The nanobody covered a surface made mostly of beta strands, with adjoining loops and a little helix, on a cysteine dioxygenase from Paenibacillus.

Target sequence: MNLLQLIEQHFGGLKKPTLNELRAGLEALSLTRDKISPYVTEPERLAYGRHVLLRTADVEVVVIHLPGHSKTAIHDHGSSIGCARVIEGEMLNVWYELDRGGYPEPFMAAPVTGGECMYAPRGQIHEMRNEHEERIVSLHVYSPPLTGTKAYLPYREVLDFVI

Starting nanobody: QVQLQESGGGLVQPGGSLRLSCAASGFKFSKYSFNWVRQAPEKGLEWVSAIGPDEGSGYYKDSVKGRFTVSRDNAKNTLYLQMNSLKPEDAAQYYCAKFDKNGLFWSFYRGQGTQVTVSS

A model of the two together, with the target as the first chain:
Amino acid sequence: MNLLQLIEQHFGGLKKPTLNELRAGLEALSLTRDKISPYVTEPERLAYGRHVLLRTADVEVVVIHLPGHSKTAIHDHGSSIGCARVIEGEMLNVWYELDRGGYPEPFMAAPVTGGECMYAPRGQIHEMRNEHEERIVSLHVYSPPLTGTKAYLPYREVLDFVI
Amino acid sequence: QVQLQESGGGLVQPGGSLRLSCAASGFKFSKYSFNWVRQAPEKGLEWVSAIGPDEGSGYYKDSVKGRFTVSRDNAKNTLYLQMNSLKPEDAAQYYCAKFDKNGLFWSFYRGQGTQVTVSS
Repeated sequence: MNLLQLIEQHFGGLKKPTLNELRAGLEALSLTRDKISPYVTEPERLAYGRHVLLRTADVEVVVIHLPGHSKTAIHDHGSSIGCARVIEGEMLNVWYELDRGGYPEPFMAAPVTGGECMYAPRGQIHEMRNEHEERIVSLHVYSPPLTGTKAYLPYREVLDFVI
Repeated sequence: QVQLQESGGGLVQPGGSLRLSCAASGFKFSKYSFNWVRQAPEKGLEWVSAIGPDEGSGYYKDSVKGRFTVSRDNAKNTLYLQMNSLKPEDAAQYYCAKFDKNGLFWSFYRGQGTQVTVSS
């Protein structure tokens, strides 16, 4: 059974899934590097590769590729919840809160390694970093499908433009 | 019952050094990653460093990279933060935090903290 068939089997029938159901689906997948490699894409418009494998009314499943020493923008997931499973590499997940001026400040971080999952509860603002040479490959599921995500700039970077 | 107890804070001059410790009990220490976080008066909680379950490399907020070193001793259930070249902006209450990434809930447990004061 190929990856697309496995994804459909575990996620295609979900209706308004909980975070636990999303995690259970990711953990139930028998993922190997060989199965996921054909779906890994290189960055083009984004700082990372992004390849949607499934989109239904209730879920969106995507492969993310962070090349060595790359990072995402600081962003949220709109009204969606999510779960991700790291397949290759070691990801640093950094969580943010907004200060009084609406600028993101990091308040917590955790490394996530092969086979481990991370949660994206509703309203989470975060950044994924690859601080190593080896690429990161991860599989993400969101519910509902992602819309209306926002990106945030640190105050320091905004100052650089204003001067 | 999860318990975390920070120690090693104090008064130091700019450019000085301190070593913070965090003694942990009530859970399997070696299974978890940890953060050092800090809070200055009238500010929110600020992430300083993180370390995974292994006694390997740490991760750092850019402003402390090269000055601070996080480490852990899994045999002693203890987390450390070596702080060198301290600056006035490093003055804060410092906490170690255990993050629960395996549950449905993002949550962390921290102790009461240890105060770091940097003054001339």

Nothing was measured at the bench; every structure and outcome came from computational prediction. Each round altered the template, meaning the best design so far. Numbering is sequential along each chain and follows no antibody scheme, and residues belong to the binder unless marked as the target's.

Round 1 changed Ser33 to Trp and Asn35 to Tyr in CDR1, and Phe99 to Leu in CDR3. Ser33 had rested on target Pro111, Asn35 had hydrogen-bonded to the backbone of target Ala109, and Phe99 had touched target Trp95 and Met108. The result was a large predicted loss, and the starting design remained the template. The variant could not be placed reliably. The larger CDR1 side chains may have lacked room against the target strand.

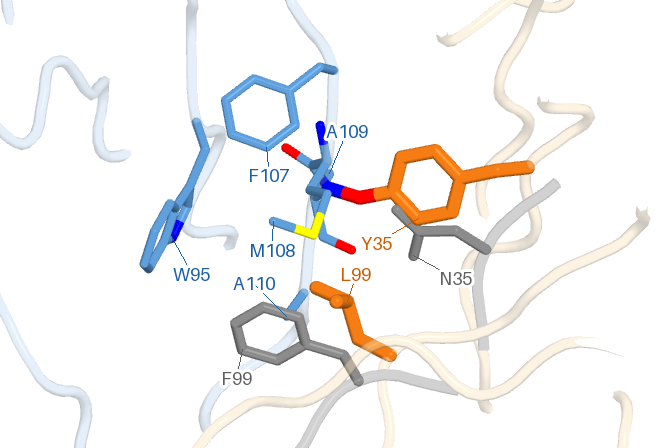
Asn35 to Tyr and Phe99 to Leu are shown with old side chains gray, new ones orange, and target Trp95, Met108 and Ala109 blue. Each close-up shows one of several predicted models, with close polar atoms joined by dashes; the text counts only contacts that most of the models share.

Round 2 combined Tyr59 to Phe, Lys101 to Ile and Trp106 to Leu. Tyr59, in CDR2, had hydrogen-bonded to target Glu90 and His132 while touching target Leu92 and Glu131. In CDR3, Lys101 had bonded to target Glu116 and the backbone of target Pro111, and Trp106 had touched target Phe107. A predicted loss left the template unchanged. Phe59 kept the ring contacts but lacked the hydrogen-bonding hydroxyl, Ile101 met target Ala110, and Leu106 met target Met108. Trading polar bonds for nonpolar contact probably contributed.

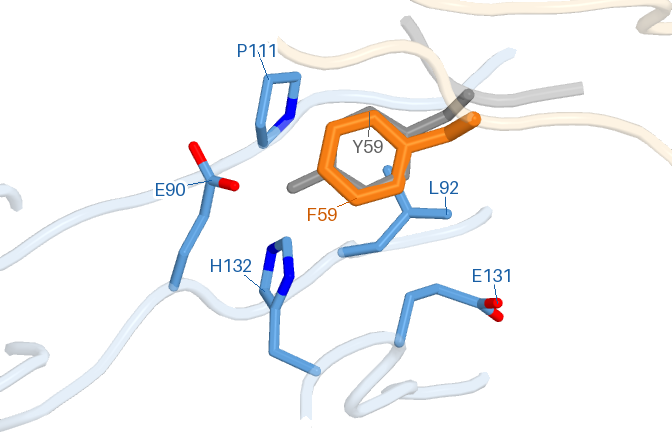
Tyr59 to Phe is shown among target Glu90, Leu92, Pro111, Glu131 and His132.

Round 3 changed Ser57 to Thr in CDR2 and Asn102 to Leu in CDR3, where neither old residue had consistently reached the target. The pair gave a predicted gain and entered the template. Thr57 rested against target His132, and Tyr59 added packing against target Glu90, while Leu102 found no stable partner in this model. Threonine's extra methyl group may have improved the fit, though the substitutions were not tested separately.

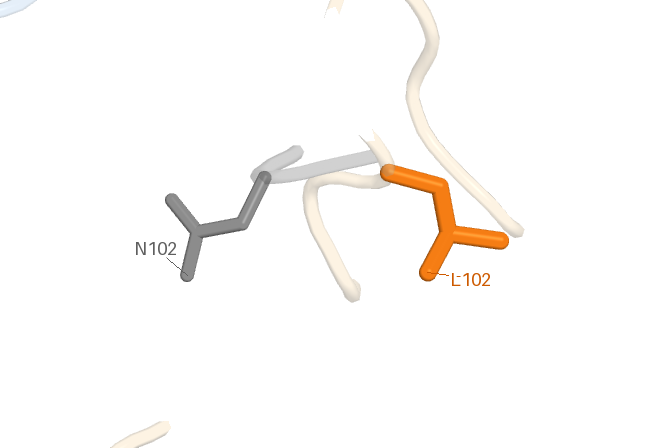
Asn102 to Leu is shown with the earlier binder overlaid on the variant's pose and no target residue near enough to draw.

Round 4 paired Tyr59 to Arg with Phe108 to Leu. The tyrosine had bridged target Glu90 and His132, and Phe108, in CDR3, had lain against target Met108. The predicted loss was large, and both were discarded. No dependable pose emerged to explain it, although removing two aromatic rings could have cost packing on both sides of the site.

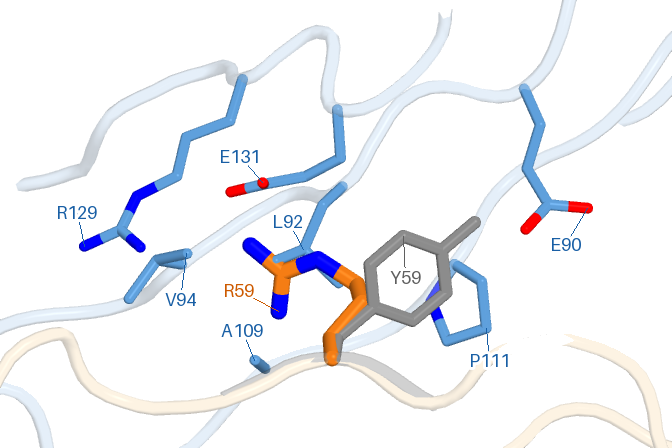
Tyr59 to Arg is overlaid on the earlier pose near target Glu90, Leu92, Arg129 and Glu131.

Round 5 changed Thr57 to Asp and Tyr59 to Thr. Both old residues had contacted target His132, with Tyr59 also reaching target Glu90, Leu92, Pro111 and Glu131. The template was kept after a large predicted loss. The variant's position was uncertain, but threonine was probably too short to replace tyrosine, and aspartate may have been repelled by the nearby target glutamates.

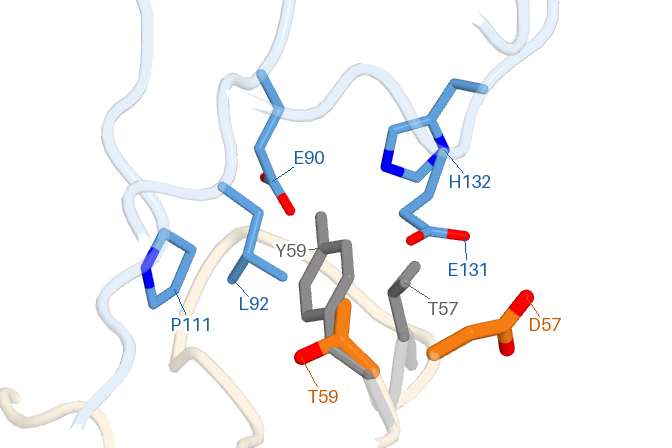
Tyr59 to Thr and Thr57 to Asp are overlaid on the earlier pose beside target Glu90, Leu92 and His132.

Round 6 introduced Gly52 to Ser in CDR2 and Trp106 to Pro. Gly52 had grazed target Pro111, and Trp106 in this template had leaned on target Trp95. A predicted gain made this variant the template. Ser52 packed against target Pro111, and Pro106 against target Trp95 and Met108. Framework Tyr60 also gained a backbone hydrogen bond to target Arg129, and Phe105 reached target Pro121. Serine may have filled a small gap, while proline may have stiffened CDR3 in a suitable shape.

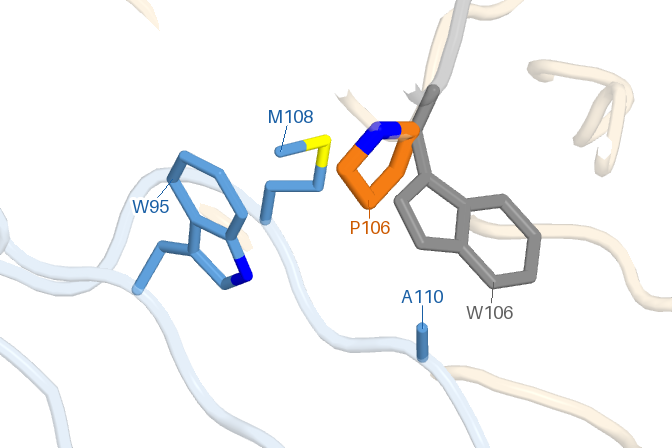
Trp106 to Pro is shown with target Trp95, Met108 and Ala110.

Round 7 tried Thr57 to Arg and, in CDR3, Gly103 to Ile. Thr57 had touched target His132, and Gly103 had brushed target Tyr119. The prediction was essentially level, so neither was kept. Arg57 added a hydrogen bond to target His132 and Tyr59 packed against that residue, but Ile103 had no regular contact and Tyr60 lost its bond to target Arg129. These changes may have cancelled out.

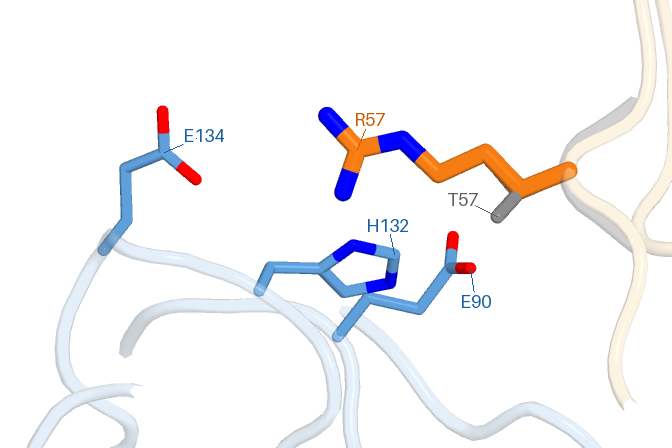
Thr57 to Arg is shown near target Glu90, His132 and Glu134.

Round 8 combined Glu55 to Thr, Phe99 to Val and Gly103 to Ser. Glu55, in CDR2, had lacked a steady partner, Phe99 had covered target Met108, Ala109 and Ala110, and Gly103 had just reached target Tyr119. Together they produced a predicted gain and were carried forward. Thr55 and Ser52 both hydrogen-bonded to target Glu90, and Asp54 touched target Thr113 while coming close to that same glutamate. Val99 retained only target Ala110, Ser103 skimmed target Trp95 and Tyr119, and Phe105 left target Pro121. Replacing an acid with a hydroxyl near target Glu90 was a plausible cause, but was not isolated.

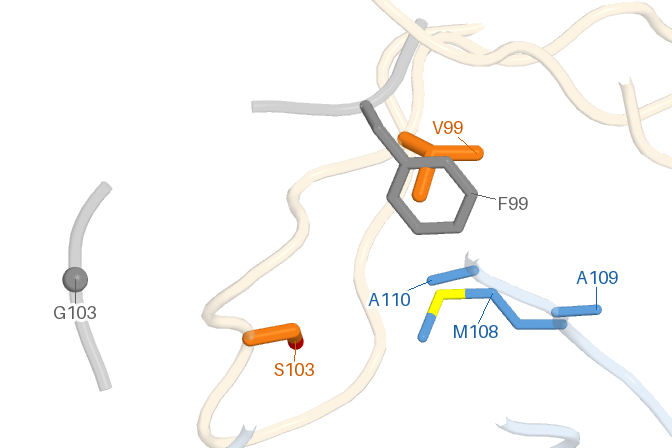
Phe99 to Val and Gly103 to Ser are shown with target Met108, Ala109 and Ala110.

Round 9 changed Asp54 to Ala and Lys101 to Asn. Asp54 had touched target Thr113 near the like charges of target Glu90 and Glu116, while Lys101 had formed a salt bridge with the latter. Neither a predicted gain nor a loss emerged, and the template stood. Ala54 made only faint contact, Asn101 met target Ala110 and Leu104 met target Asn20, while Val99 and Pro106 lost packing. Reduced repulsion may have offset the missing salt bridge.

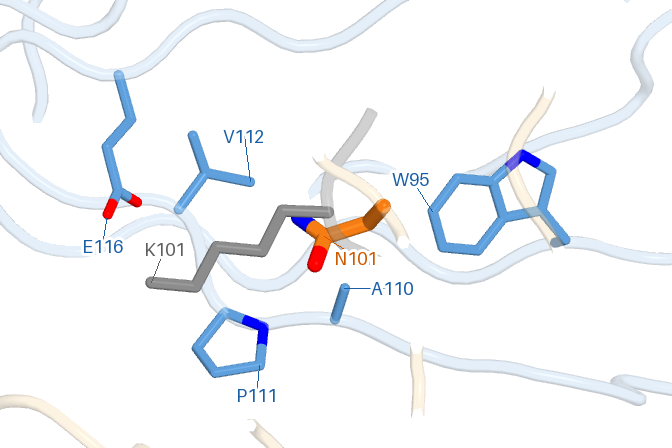
Lys101 to Asn is shown beside target Ala110, Pro111 and Glu116.

Round 10 brought together Ser33 to Asn, Asp54 to Ala and Leu104 to Glu. Ser33 had touched target Pro111, Asp54 target Thr113, and CDR3's Leu104 target Leu19 and Tyr119. With little predicted change, the set was dropped. Asn33 stayed on target Pro111, Ala54 removed a charge near the target's acids, and Glu104 kept only target Leu19. These positions seemed to tolerate some variation.

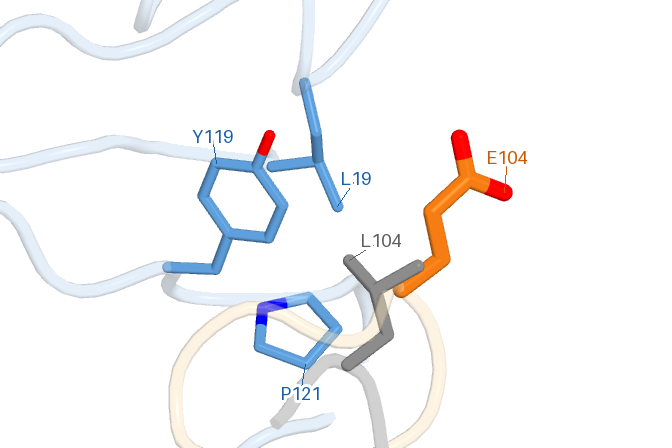
Leu104 to Glu is shown with target Leu19, Tyr119 and Pro121.

Round 11 changed Ser52 to Glu, Ser103 to Arg and Pro106 to Val. Ser52 had bonded to target Glu90 and touched target Pro111, Ser103 had grazed target Trp95 and Tyr119, and Pro106 had nestled against target Trp95, Phe107 and Met108. This variant was set aside with a large predicted loss. Glu52 put negative charge beside target Glu90, Arg103 found no lasting partner, Val106 retained only target Trp95, and Asp54 left target Thr113. Repulsion and thinner CDR3 packing were both likely contributors.

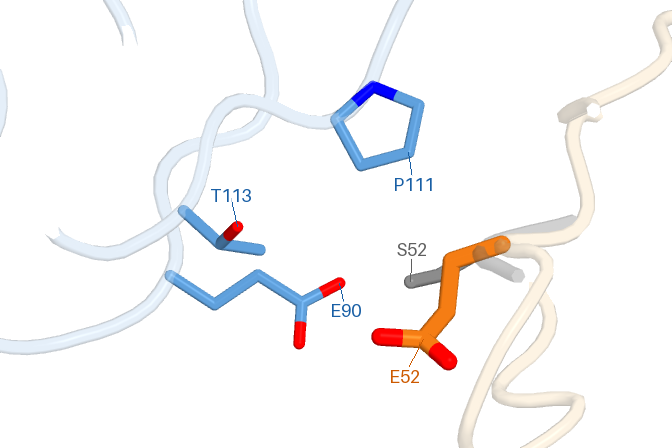
Ser52 to Glu is shown near target Glu90, Pro111 and Thr113.

Round 12 tested Ser52 to Thr, Tyr59 to Asn and Ser103 to Asp. Ser52 and Tyr59 had shared target Glu90 as a hydrogen-bond partner, Tyr59 had also bonded to target His132, and Ser103 had lightly touched target Trp95 and Tyr119. A large predicted loss followed, and nothing was retained. Thr52 kept target Pro111 and Asn59 kept target Leu92, but their hydrogen bonds were gone, and Asp103 only brushed target Tyr119. Disruption of the network around target Glu90 probably mattered.

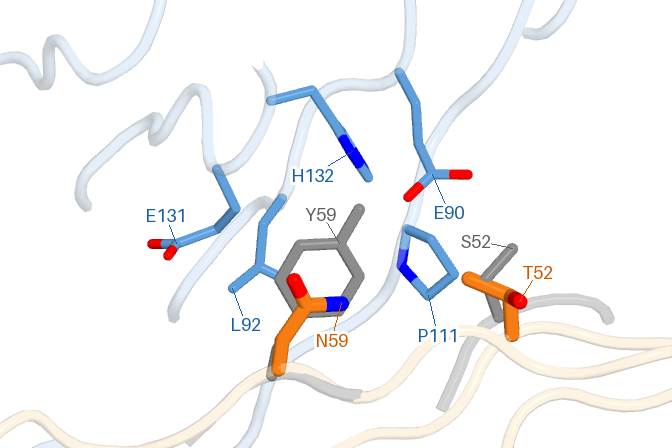
Tyr59 to Asn and Ser52 to Thr are shown among target Glu90, Leu92, Pro111 and His132.

Round 13 changed Phe105 to Asn and Ser107 to Leu, at CDR3 positions with no persistent target contact. The prediction hardly moved, and the template stayed. Asn105 remained unengaged and Leu107 only grazed target Phe107, suggesting that neither side chain contributed much to the interface.

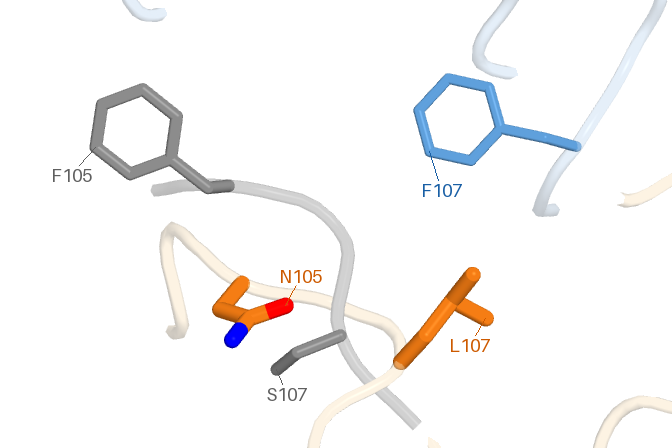
Ser107 to Leu and Phe105 to Asn are shown with target Phe107.

Round 14 paired Thr57 to Asn with Tyr59 to Arg. Thr57 had rested on target His132, while Tyr59 had bonded to target Glu90 and His132 and lain against target Leu92 and Glu131. The pair brought a large predicted loss and was rejected. Arg59 formed salt bridges with both target glutamates and a hydrogen bond to target His132. However, Asn57 disengaged, framework Trp47 lost target Leu92, and Ser52 lost target Glu90 and Pro111. Complementary charge apparently could not compensate for a poorer fit among the neighbours.

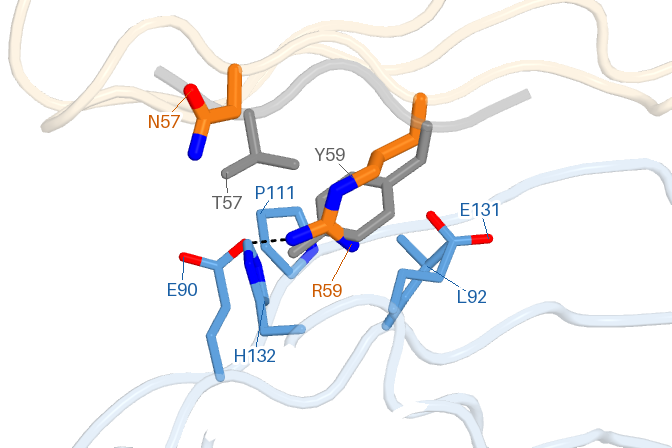
Tyr59 to Arg and Thr57 to Asn are shown beside target Glu90, Leu92, Glu131 and His132.

Round 15 tried Pro53 to Ala in CDR2 and Lys101 to Asn. Pro53 had skimmed target Pro111, and Lys101 had paired with target Glu116. The predicted effect was neutral, and neither was adopted. Ala53 had no stable contact, but Asn101 hydrogen-bonded to the backbone of target Pro111 and Asp54 to target Thr113, perhaps making up for the salt bridge.

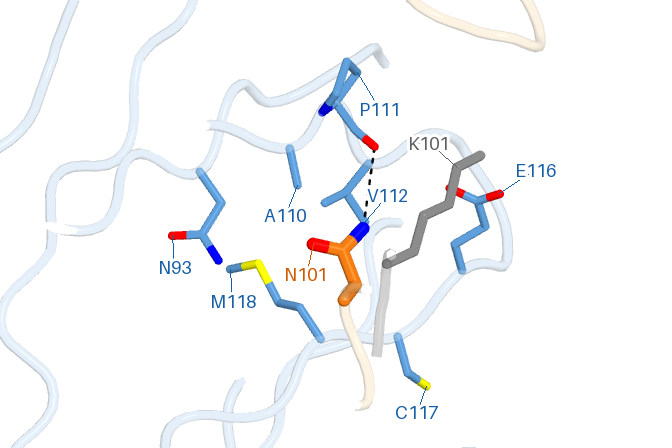
Lys101 to Asn is shown near target Ala110, Pro111, Val112 and Glu116.

The best design was the template from round 8, a large predicted gain over the start with a confidently modelled interface. It carried Gly52 to Ser, Glu55 to Thr, Ser57 to Thr, Phe99 to Val, Asn102 to Leu, Gly103 to Ser and Trp106 to Pro.

Its sequence: QVQLQESGGGLVQPGGSLRLSCAASGFKFSKYSFNWVRQAPEKGLEWVSAISPDTGTGYYKDSVKGRFTVSRDNAKNTLYLQMNSLKPEDAAQYYCAKVDKLSLFPSFYRGQGTQVTVSS

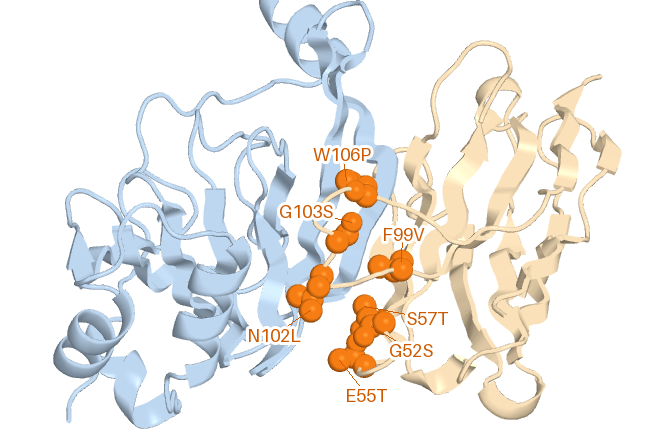
The whole complex is shown with the target pale blue, the binder pale orange, and side chains differing from the start as orange spheres.

The predictions favored neutral hydroxyl side chains around target Glu90 and His132: serine at 52, threonine at 55 and 57, and especially tyrosine at 59, which supplied both a ring and hydrogen bonds. Every variant lacking Tyr59 showed a predicted loss, although each had other substitutions too. In CDR3 they favored a nonpolar face, with Val99 on target Ala110, Pro106 and Phe108 on the patch around target Met108, and Leu102, in the final model, on target Arg23, Cys117 and Tyr119. Positions 53, 54, 101, 104, 105 and 107 appeared more forgiving.

The framework also carried part of the modelled interface, though it was never varied. Trp47 spread across the target strands, while Lys61, Asp62 and Lys65 paired with target Glu105, Arg129 and Glu131, respectively. In CDR1, the favored designs kept compact residues at 33 and 35, with Asn35 bonded to the target backbone. Within the limits of substitutions tested in groups, the predictions argued against bulky aromatics at those two positions, acids at 52 or 57, and giving up Tyr59 or Pro106.